Mutations in a minibinder for a Cro/CI family transcriptional regulator

The starting design is an 85-residue minibinder that lays its first helix against a Cro/CI family transcriptional regulator from Halomonadaceae. Every structure and binding effect described here is computed, not measured.

Target: MKKRHDGLLDWIKQASDEQISSTGTTRAYLKQIGYGNKVASPQIAVKVELASSGRVTRRGLRPDDWYVIWPELTASDSPPSNTPKLTPRQTPATTA

Starting design: SNLSPAEIALRRAVAYDMLQDLVARAEAGLPEGSPGDLRMERDLVRALRQLPRSVARAILRYMRRLASSPRGRRVVDRIARRALQ

The two are predicted to dock like this:
């Protein structure tokens, strides 16, 4: 089953043409991500987070691998209390 | 002089995306060594060298663990030798 990203779809409705352009893609392509037909590339995920001022997060756009790409986010946020915590990584790779 | 958090996030995204693509292509059995493949590999090495060494190593180790075949692991190992020298 395709999984909708309602937060992204809502943001697209409010976003200006300039905000959409800053993501490096089109409204049509972002809608495909919002409907669950496409997965945002890591670069688009960052740019959407920036354009939406954090309303749409790169973690939400790449739920399966955000912690590998941006391990610094594990130090600043925890999963919601009703969601199992991610297992902390005890690797040297988490040093800045 | 220092990179902003957004710039670092984009650099990690670029490096990860390029590495994932090269590994996936190798594991799909696509021909290797085309001029475009060599350019992408060169650009990936450069991108990884622009990251903190610990971050580049983490990305490479993770991708090596995800690689499902010797061809994929060989790509990761080749990139790691160049990027982490």
């Amino acid at each position: 089953m395709k999984k909708r990203h309602d937060g992204l779809l809502d943001w697209i409705k409010q976003a200006s043409d300039e905000q959409i352009s800053s993501t490096g893609t089109t409204r049509a392509y972002l809608k495909q991500i919002g409907y669950g037909n496409k997965v945002a590339s890591p670069q688009i995920a960052v740019k959407v987070e920036l354009a939406s001022s954090g309303r749409v997060t790169r973690r939400g756009l790449r739920p399966d691998d955000w912690y590998v790409i941006w391990p610094e986010l594990t130090a600043s946020d925890s999963p919601p209390s009703n969601t199992p915590k991610l297992t902390p990584r005890q690797t040297p790779a988490t040093t800045a | 002089s220092n990179l902003s958090p957004a710039e670092i996030a984009l650099r990690r995204a670029v490096a990860y995306d390029m590495l994932q693509d090269l590994v996936a292509r190798a594991e799909a059995g696509l021909p290797e060594g085309s001029p475009g493949d060599l350019r992408m590999e060169r650009d990936l090495v450069r991108a990884l060298r622009q990251l903190p060494r610990s971050v580049a190593r983490a990305i490479l180790r993770y991708m090596r663990r995800l690689a499902s075949s010797p061809r994929g692991r060989r790509v990761v190992d080749r990139i790691a030798r160049r990027a982490l020298q």

Along binder helix 1, Ala6 meets target Leu50, while Ala9 touches target Val46 and makes a backbone hydrogen bond to Trp70. Binder Leu10 covers target Val46 and Lys47, Ala13 sits against Pro42 and Gln43, and Val14 also reaches Gln43. Binder Arg12 lies along the target's Trp70–Glu72 loop, and Tyr16 rests on target Val68 and Ile69. From helix 3, Tyr62 also meets Val68.

Each step makes one binder mutation in the reference, the best design so far, and is judged against it.

For binding to the target, is p.Asp17Glu an upgrade or a downgrade? A predicted downgrade. Asp17, in helix 1, only grazes target Pro42 and Gln43, yet with glutamate the binder has no reliable placement. The charge is unchanged, so the extra length may be responsible.

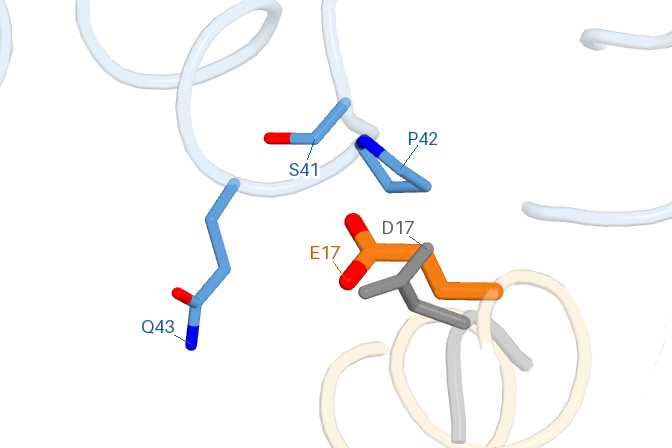
The p.Asp17Glu site, with the old side chain gray, the new one orange, and target Ser41, Pro42 and Gln43 blue. Each close-up shows one of several predicted models, with close polar atoms joined by dashes; the text follows the consensus of the predictions, so the two can differ.

Does p.Arg12Leu hurt or help binding? It is predicted to hurt. Arginine lies against target Trp70 and Pro71 and forms a salt bridge with Glu72, whereas the leucine variant docks uncertainly. A hydrophobic side chain may be a poor neighbour for this partly charged loop.

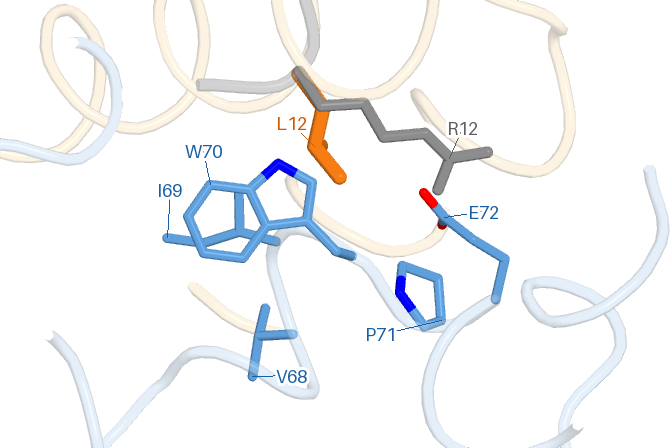
The p.Arg12Leu variant laid onto the earlier pose, beside target Val68 through Glu72.

Does p.Asp17Trp improve binding, or is it a liability? It's a liability in the prediction. Aspartate's faint contact with target Pro42 and Gln43 gives way to an unresolved binding arrangement. As with glutamate, added size is a plausible cause.

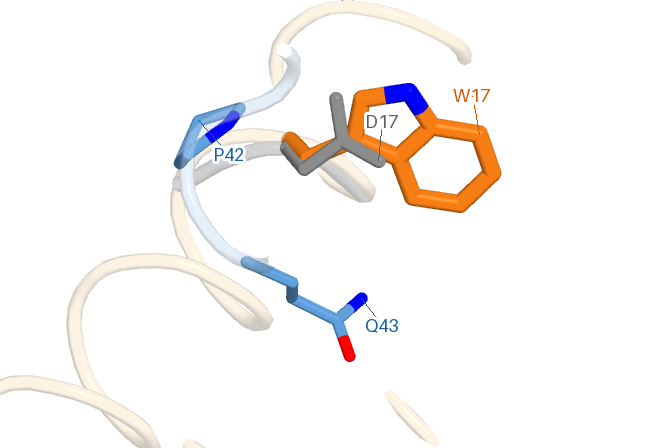
The p.Asp17Trp variant laid onto the earlier pose, near target Pro42 and Gln43.

Is p.Asp17Leu an upgrade or a downgrade? A computed downgrade. Leucine removes the charge near target Pro42 and Gln43, and no convincing complex emerges. Acidic, aromatic and aliphatic replacements all fare worse, suggesting a preference for compact aspartate that its sparse contacts do not explain.

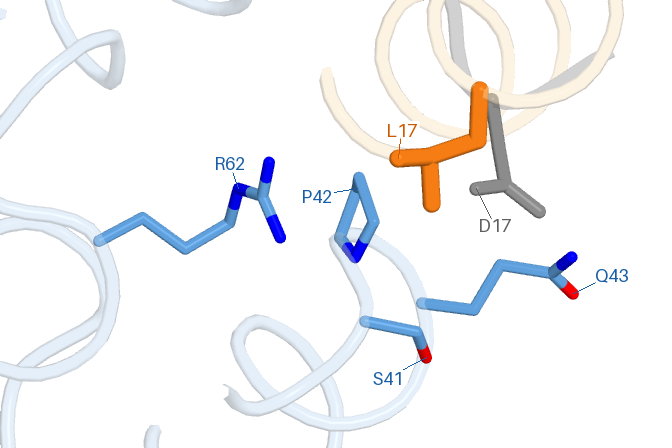
The p.Asp17Leu variant on the earlier pose, with target Ser41, Pro42, Gln43 and Arg62.

Does p.Ala9Arg hurt or help? It hurts predicted binding. Ala9 holds helix 1 close to target Val46, with a backbone hydrogen bond to Trp70. The arginine variant cannot be placed with confidence, probably because so close an approach leaves little room for a long, charged side chain.

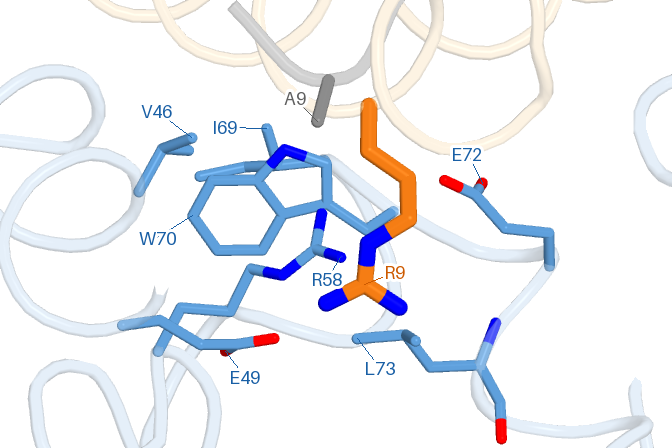
The p.Ala9Arg variant on the earlier pose, among target residues including Val46, Ile69 and Trp70.

Does p.Arg12Val improve binding, or is it a liability? It's a modelled liability. Arginine's contacts with target Trp70, Pro71 and Glu72 give way to an uncertain fit. Valine is hydrophobic, like leucine, and its branching near the backbone may also weaken the helix.

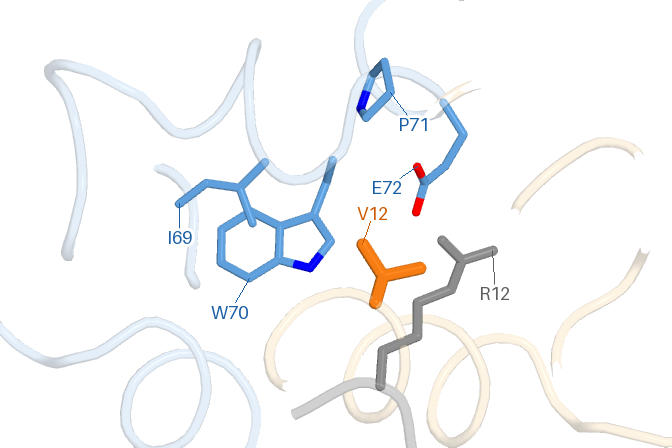
The p.Arg12Val site beside target Ile69, Trp70, Pro71 and Glu72.

Is p.Leu10Asp an upgrade or a downgrade for binding? A downgrade, as computed. Leucine nestles against target Val46 and Lys47, while the aspartate variant finds no dependable position. An acid could in principle pair with lysine, but hydrophobic packing seems to matter more here.

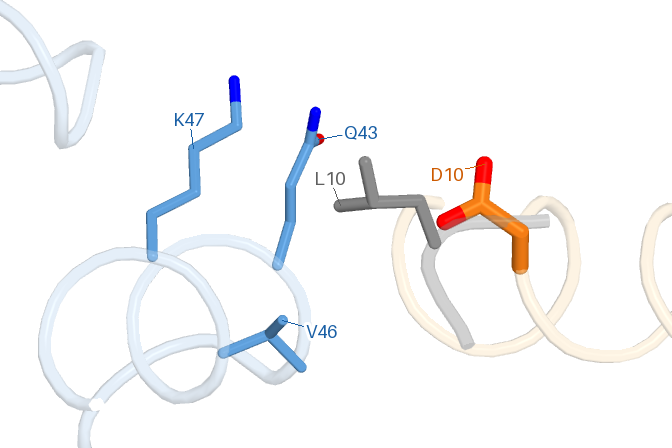
The p.Leu10Asp site with target Gln43, Val46 and Lys47.

Does p.Leu10Arg hurt or help binding? It is expected to hurt. With leucine gone from target Val46 and Lys47, the docking again becomes doubtful. Both charges fare poorly, which points to a nonpolar requirement. The starting design remains the reference.

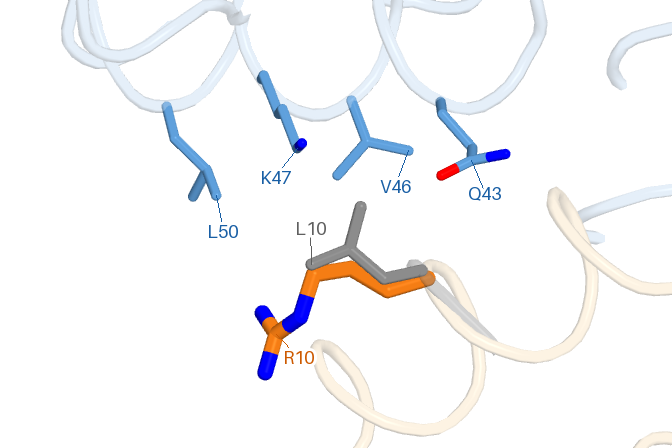
The p.Leu10Arg variant on the earlier pose, with target Gln43, Val46, Lys47 and Leu50.

Does p.Tyr62Gly improve binding, or is it a liability? It improves predicted binding greatly. Tyr62 in helix 3 leans on target Val68, and glycine keeps no lasting target contact. Elsewhere, however, binder Tyr16 gains target Pro42 and binder Val23 gains target Leu86. Removing the ring may let the surrounding surfaces settle together. This variant becomes the reference.

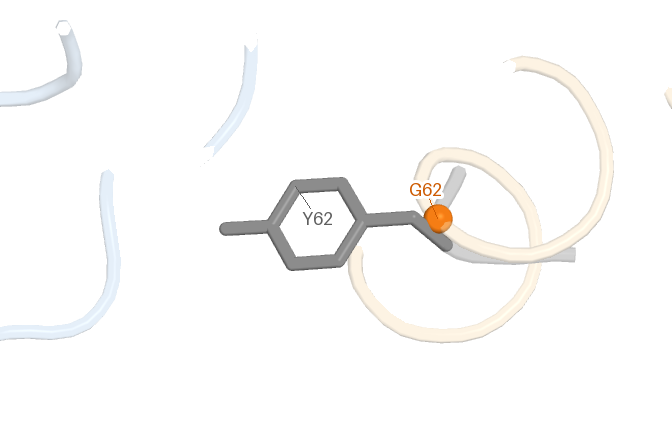
The p.Tyr62Gly site, with the old binder laid onto the new pose.

Is p.Leu66Lys an upgrade or a downgrade? A large predicted downgrade. Leu66, in helix 3, sits among target Val68, Pro84 and Leu86, whereas lysine merely brushes Asp65. Binder Asp17 also loses its packing and salt bridge with target Arg89, and binder Gln20 its hydrogen bond to the Thr87 backbone. Leucine appears to anchor a hydrophobic cluster that holds this target loop in place.

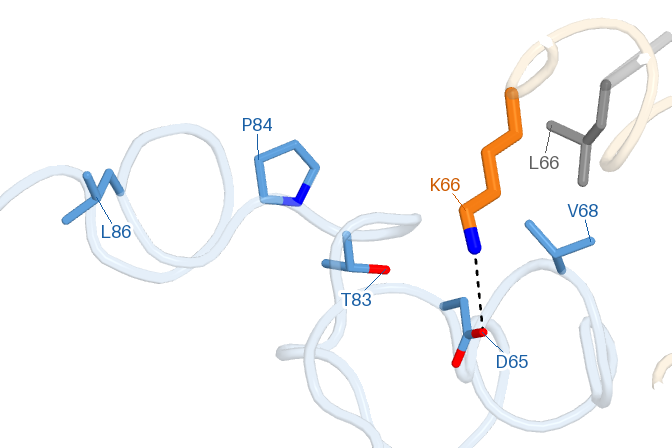
The p.Leu66Lys site with target Asp65, Val68, Thr83, Pro84 and Leu86.

Does p.Arg12Tyr hurt or help? It hurts modelled binding badly. In this reference, arginine touches target Ile69, Trp70 and Pro71 and pairs with Glu72. Tyrosine leaves the complex poorly defined, perhaps because its rigid, largely hydrophobic ring fits awkwardly against the loop.

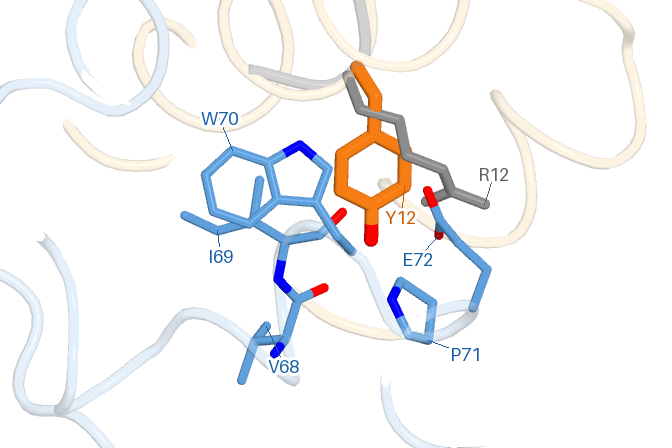
The p.Arg12Tyr variant on the earlier pose, beside target Val68 through Glu72.

Does p.Arg12Ser improve binding, or is it a liability? It improves computed binding by a wide margin. Serine gives up the salt bridge to target Glu72 and only skims Ile69 and Trp70. Meanwhile, binder Ala58 and Ile59 reach target Pro71, and binder Asp21 gains a salt bridge with target Arg89. A small polar residue may let helix 3 approach in a way that leucine, valine and tyrosine do not, although the first two are tested with Tyr62 still present. The reference now carries p.Tyr62Gly and p.Arg12Ser.

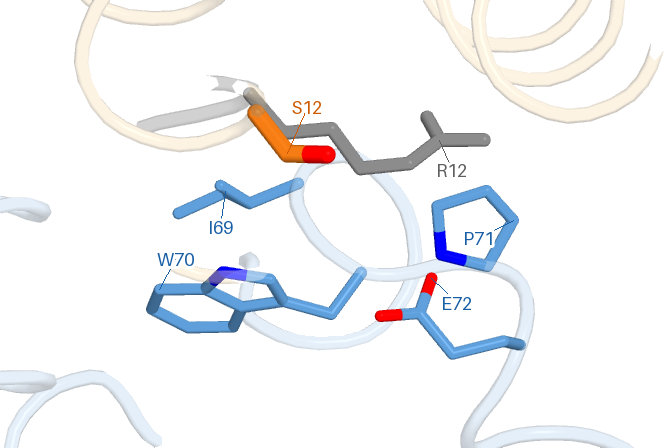
The p.Arg12Ser site with target Ile69, Trp70, Pro71 and Glu72.

Is p.Ala24Leu an upgrade or a downgrade? Neither; the prediction is a sideways move. Ala24, in helix 1, contacts target Leu86, Thr87 and Pro88, while leucine keeps only Leu86. Binder Gln20 gains packing against Leu86, but binder Arg25 leaves Pro88, and hydrogen bonds from binder Tyr16 to target Asp65 and from binder Asp21 to the Arg89 backbone disappear. The changes may offset each other, and alanine stays.

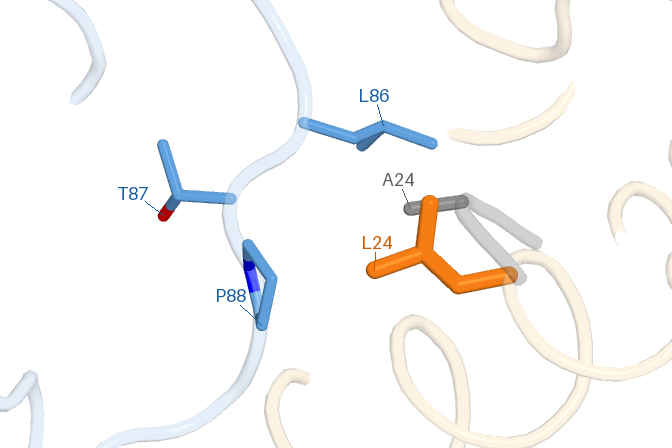
The p.Ala24Leu site against target Leu86, Thr87 and Pro88.

Does p.Arg74Ala hurt or help binding? Neither, as modelled. This helix 4 position has no persistent target contact with either side chain, which probably explains the indifference. The mutation is not kept.

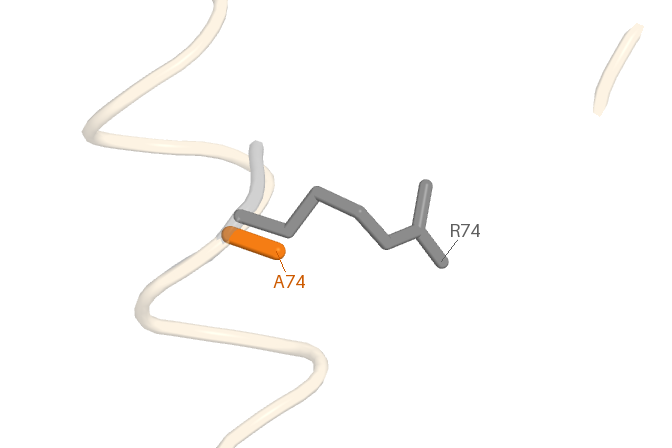
The p.Arg74Ala site, with no target residue close enough to draw.

Does p.Gln20Ser improve binding, or is it a liability? Neither; it's predicted to be neutral. Gln20, in helix 1, hydrogen bonds to the backbone of target Thr87, while the shorter serine just grazes Leu86. That bond seems to add little, and the reference is unchanged.

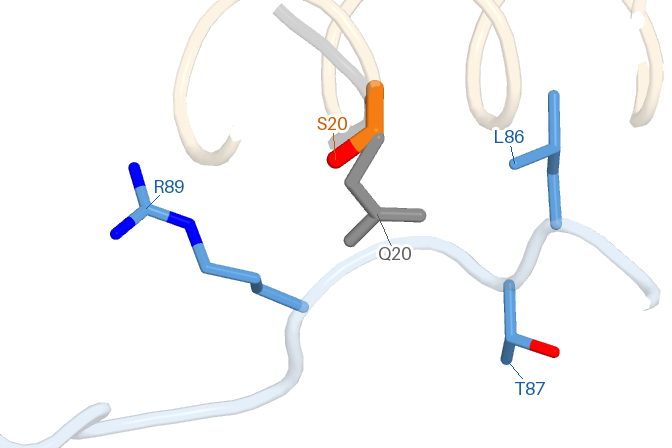
The p.Gln20Ser site near target Leu86, Thr87 and Arg89.

Is p.Val55Ile an upgrade or a downgrade? A predicted upgrade. Val55, in helix 3, scarcely reaches target Pro71 and Glu72, whereas isoleucine rests against Glu72. Its extra carbon plausibly closes a gap beside the nonpolar stem of the glutamate. The mutation joins the reference.

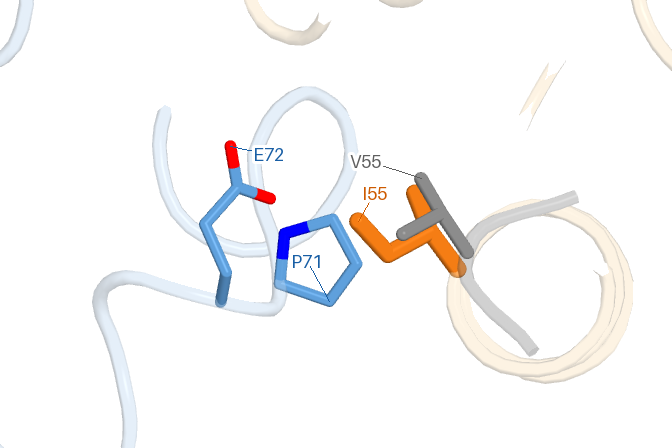
The p.Val55Ile site beside target Pro71 and Glu72.

Does p.Val14Arg hurt or help? Neither, in computed binding. Valine sits against target Gln43, and arginine touches it only lightly. This helix 1 position may be exposed enough for a long, charged side chain to turn toward water. Valine is retained.

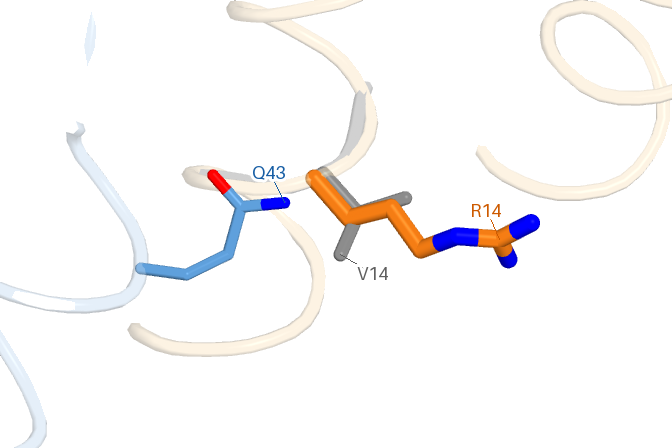
The p.Val14Arg site next to target Gln43.

With binder Ile55 in place, does p.Gln20Ser improve binding, or is it a liability? Neither; the prediction is again neutral. Glutamine here makes only glancing contact with target Leu86, Thr87 and Arg89, and serine with Leu86, so there is apparently little to lose. Glutamine stays.

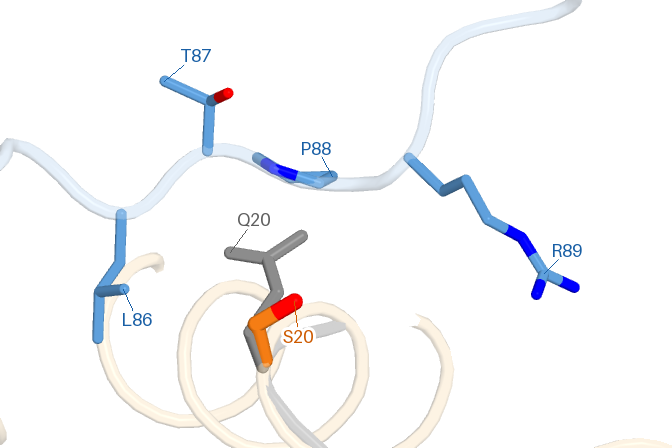
The p.Gln20Ser site with target Leu86, Thr87, Pro88 and Arg89.

The best design overall combines p.Arg12Ser, p.Val55Ile and p.Tyr62Gly. Its predicted binding is far better than that of the start, and its interface is modelled with confidence.

Final design: SNLSPAEIALRSAVAYDMLQDLVARAEAGLPEGSPGDLRMERDLVRALRQLPRSIARAILRGMRRLASSPRGRRVVDRIARRALQ

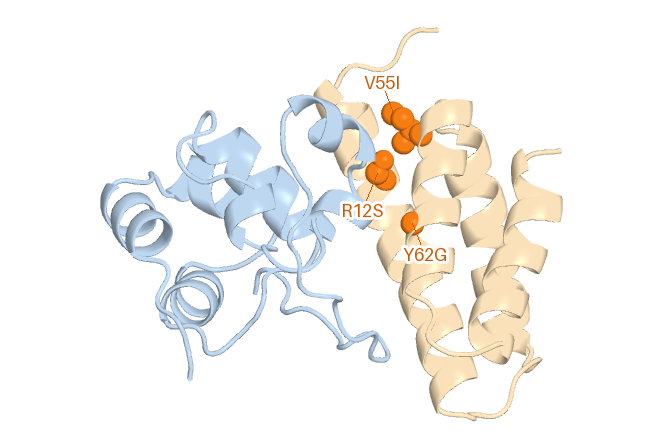
The whole final complex, with the target pale blue, the binder pale orange, and side chains that differ from the start as orange spheres.

What does this target want from a binder? Along helix 1, the predictions favor small or nonpolar side chains: Ala6, Ala9, Leu10 and Ala13 face the target helix running from Pro42 to Leu50. Binder Tyr16 lays its ring against target Pro42, Val68 and Ile69 and hydrogen bonds to Asp65. Farther along, the acids Asp17 and Asp21 pair with target Arg89, while binder Val23, Ala24 and Arg25 line the target loop from Leu86 to Pro88.

On helix 3, they favor hydrophobic packing, with binder Ile55 against target Glu72, Ala58 and Ile59 against Pro71, Met63 against Leu86, and Leu66 among Val68, Pro84 and Leu86. Serine at binder position 12 and glycine at 62 bring the largest predicted gains, apparently by making room for other contacts.

The predictions argue against charge at binder positions 10 and 66, arginine at 9, hydrophobic or bulky residues at 12, tyrosine at 62, and larger replacements for Asp17. The mutations tested at 14, 20, 24 and 74 make little difference.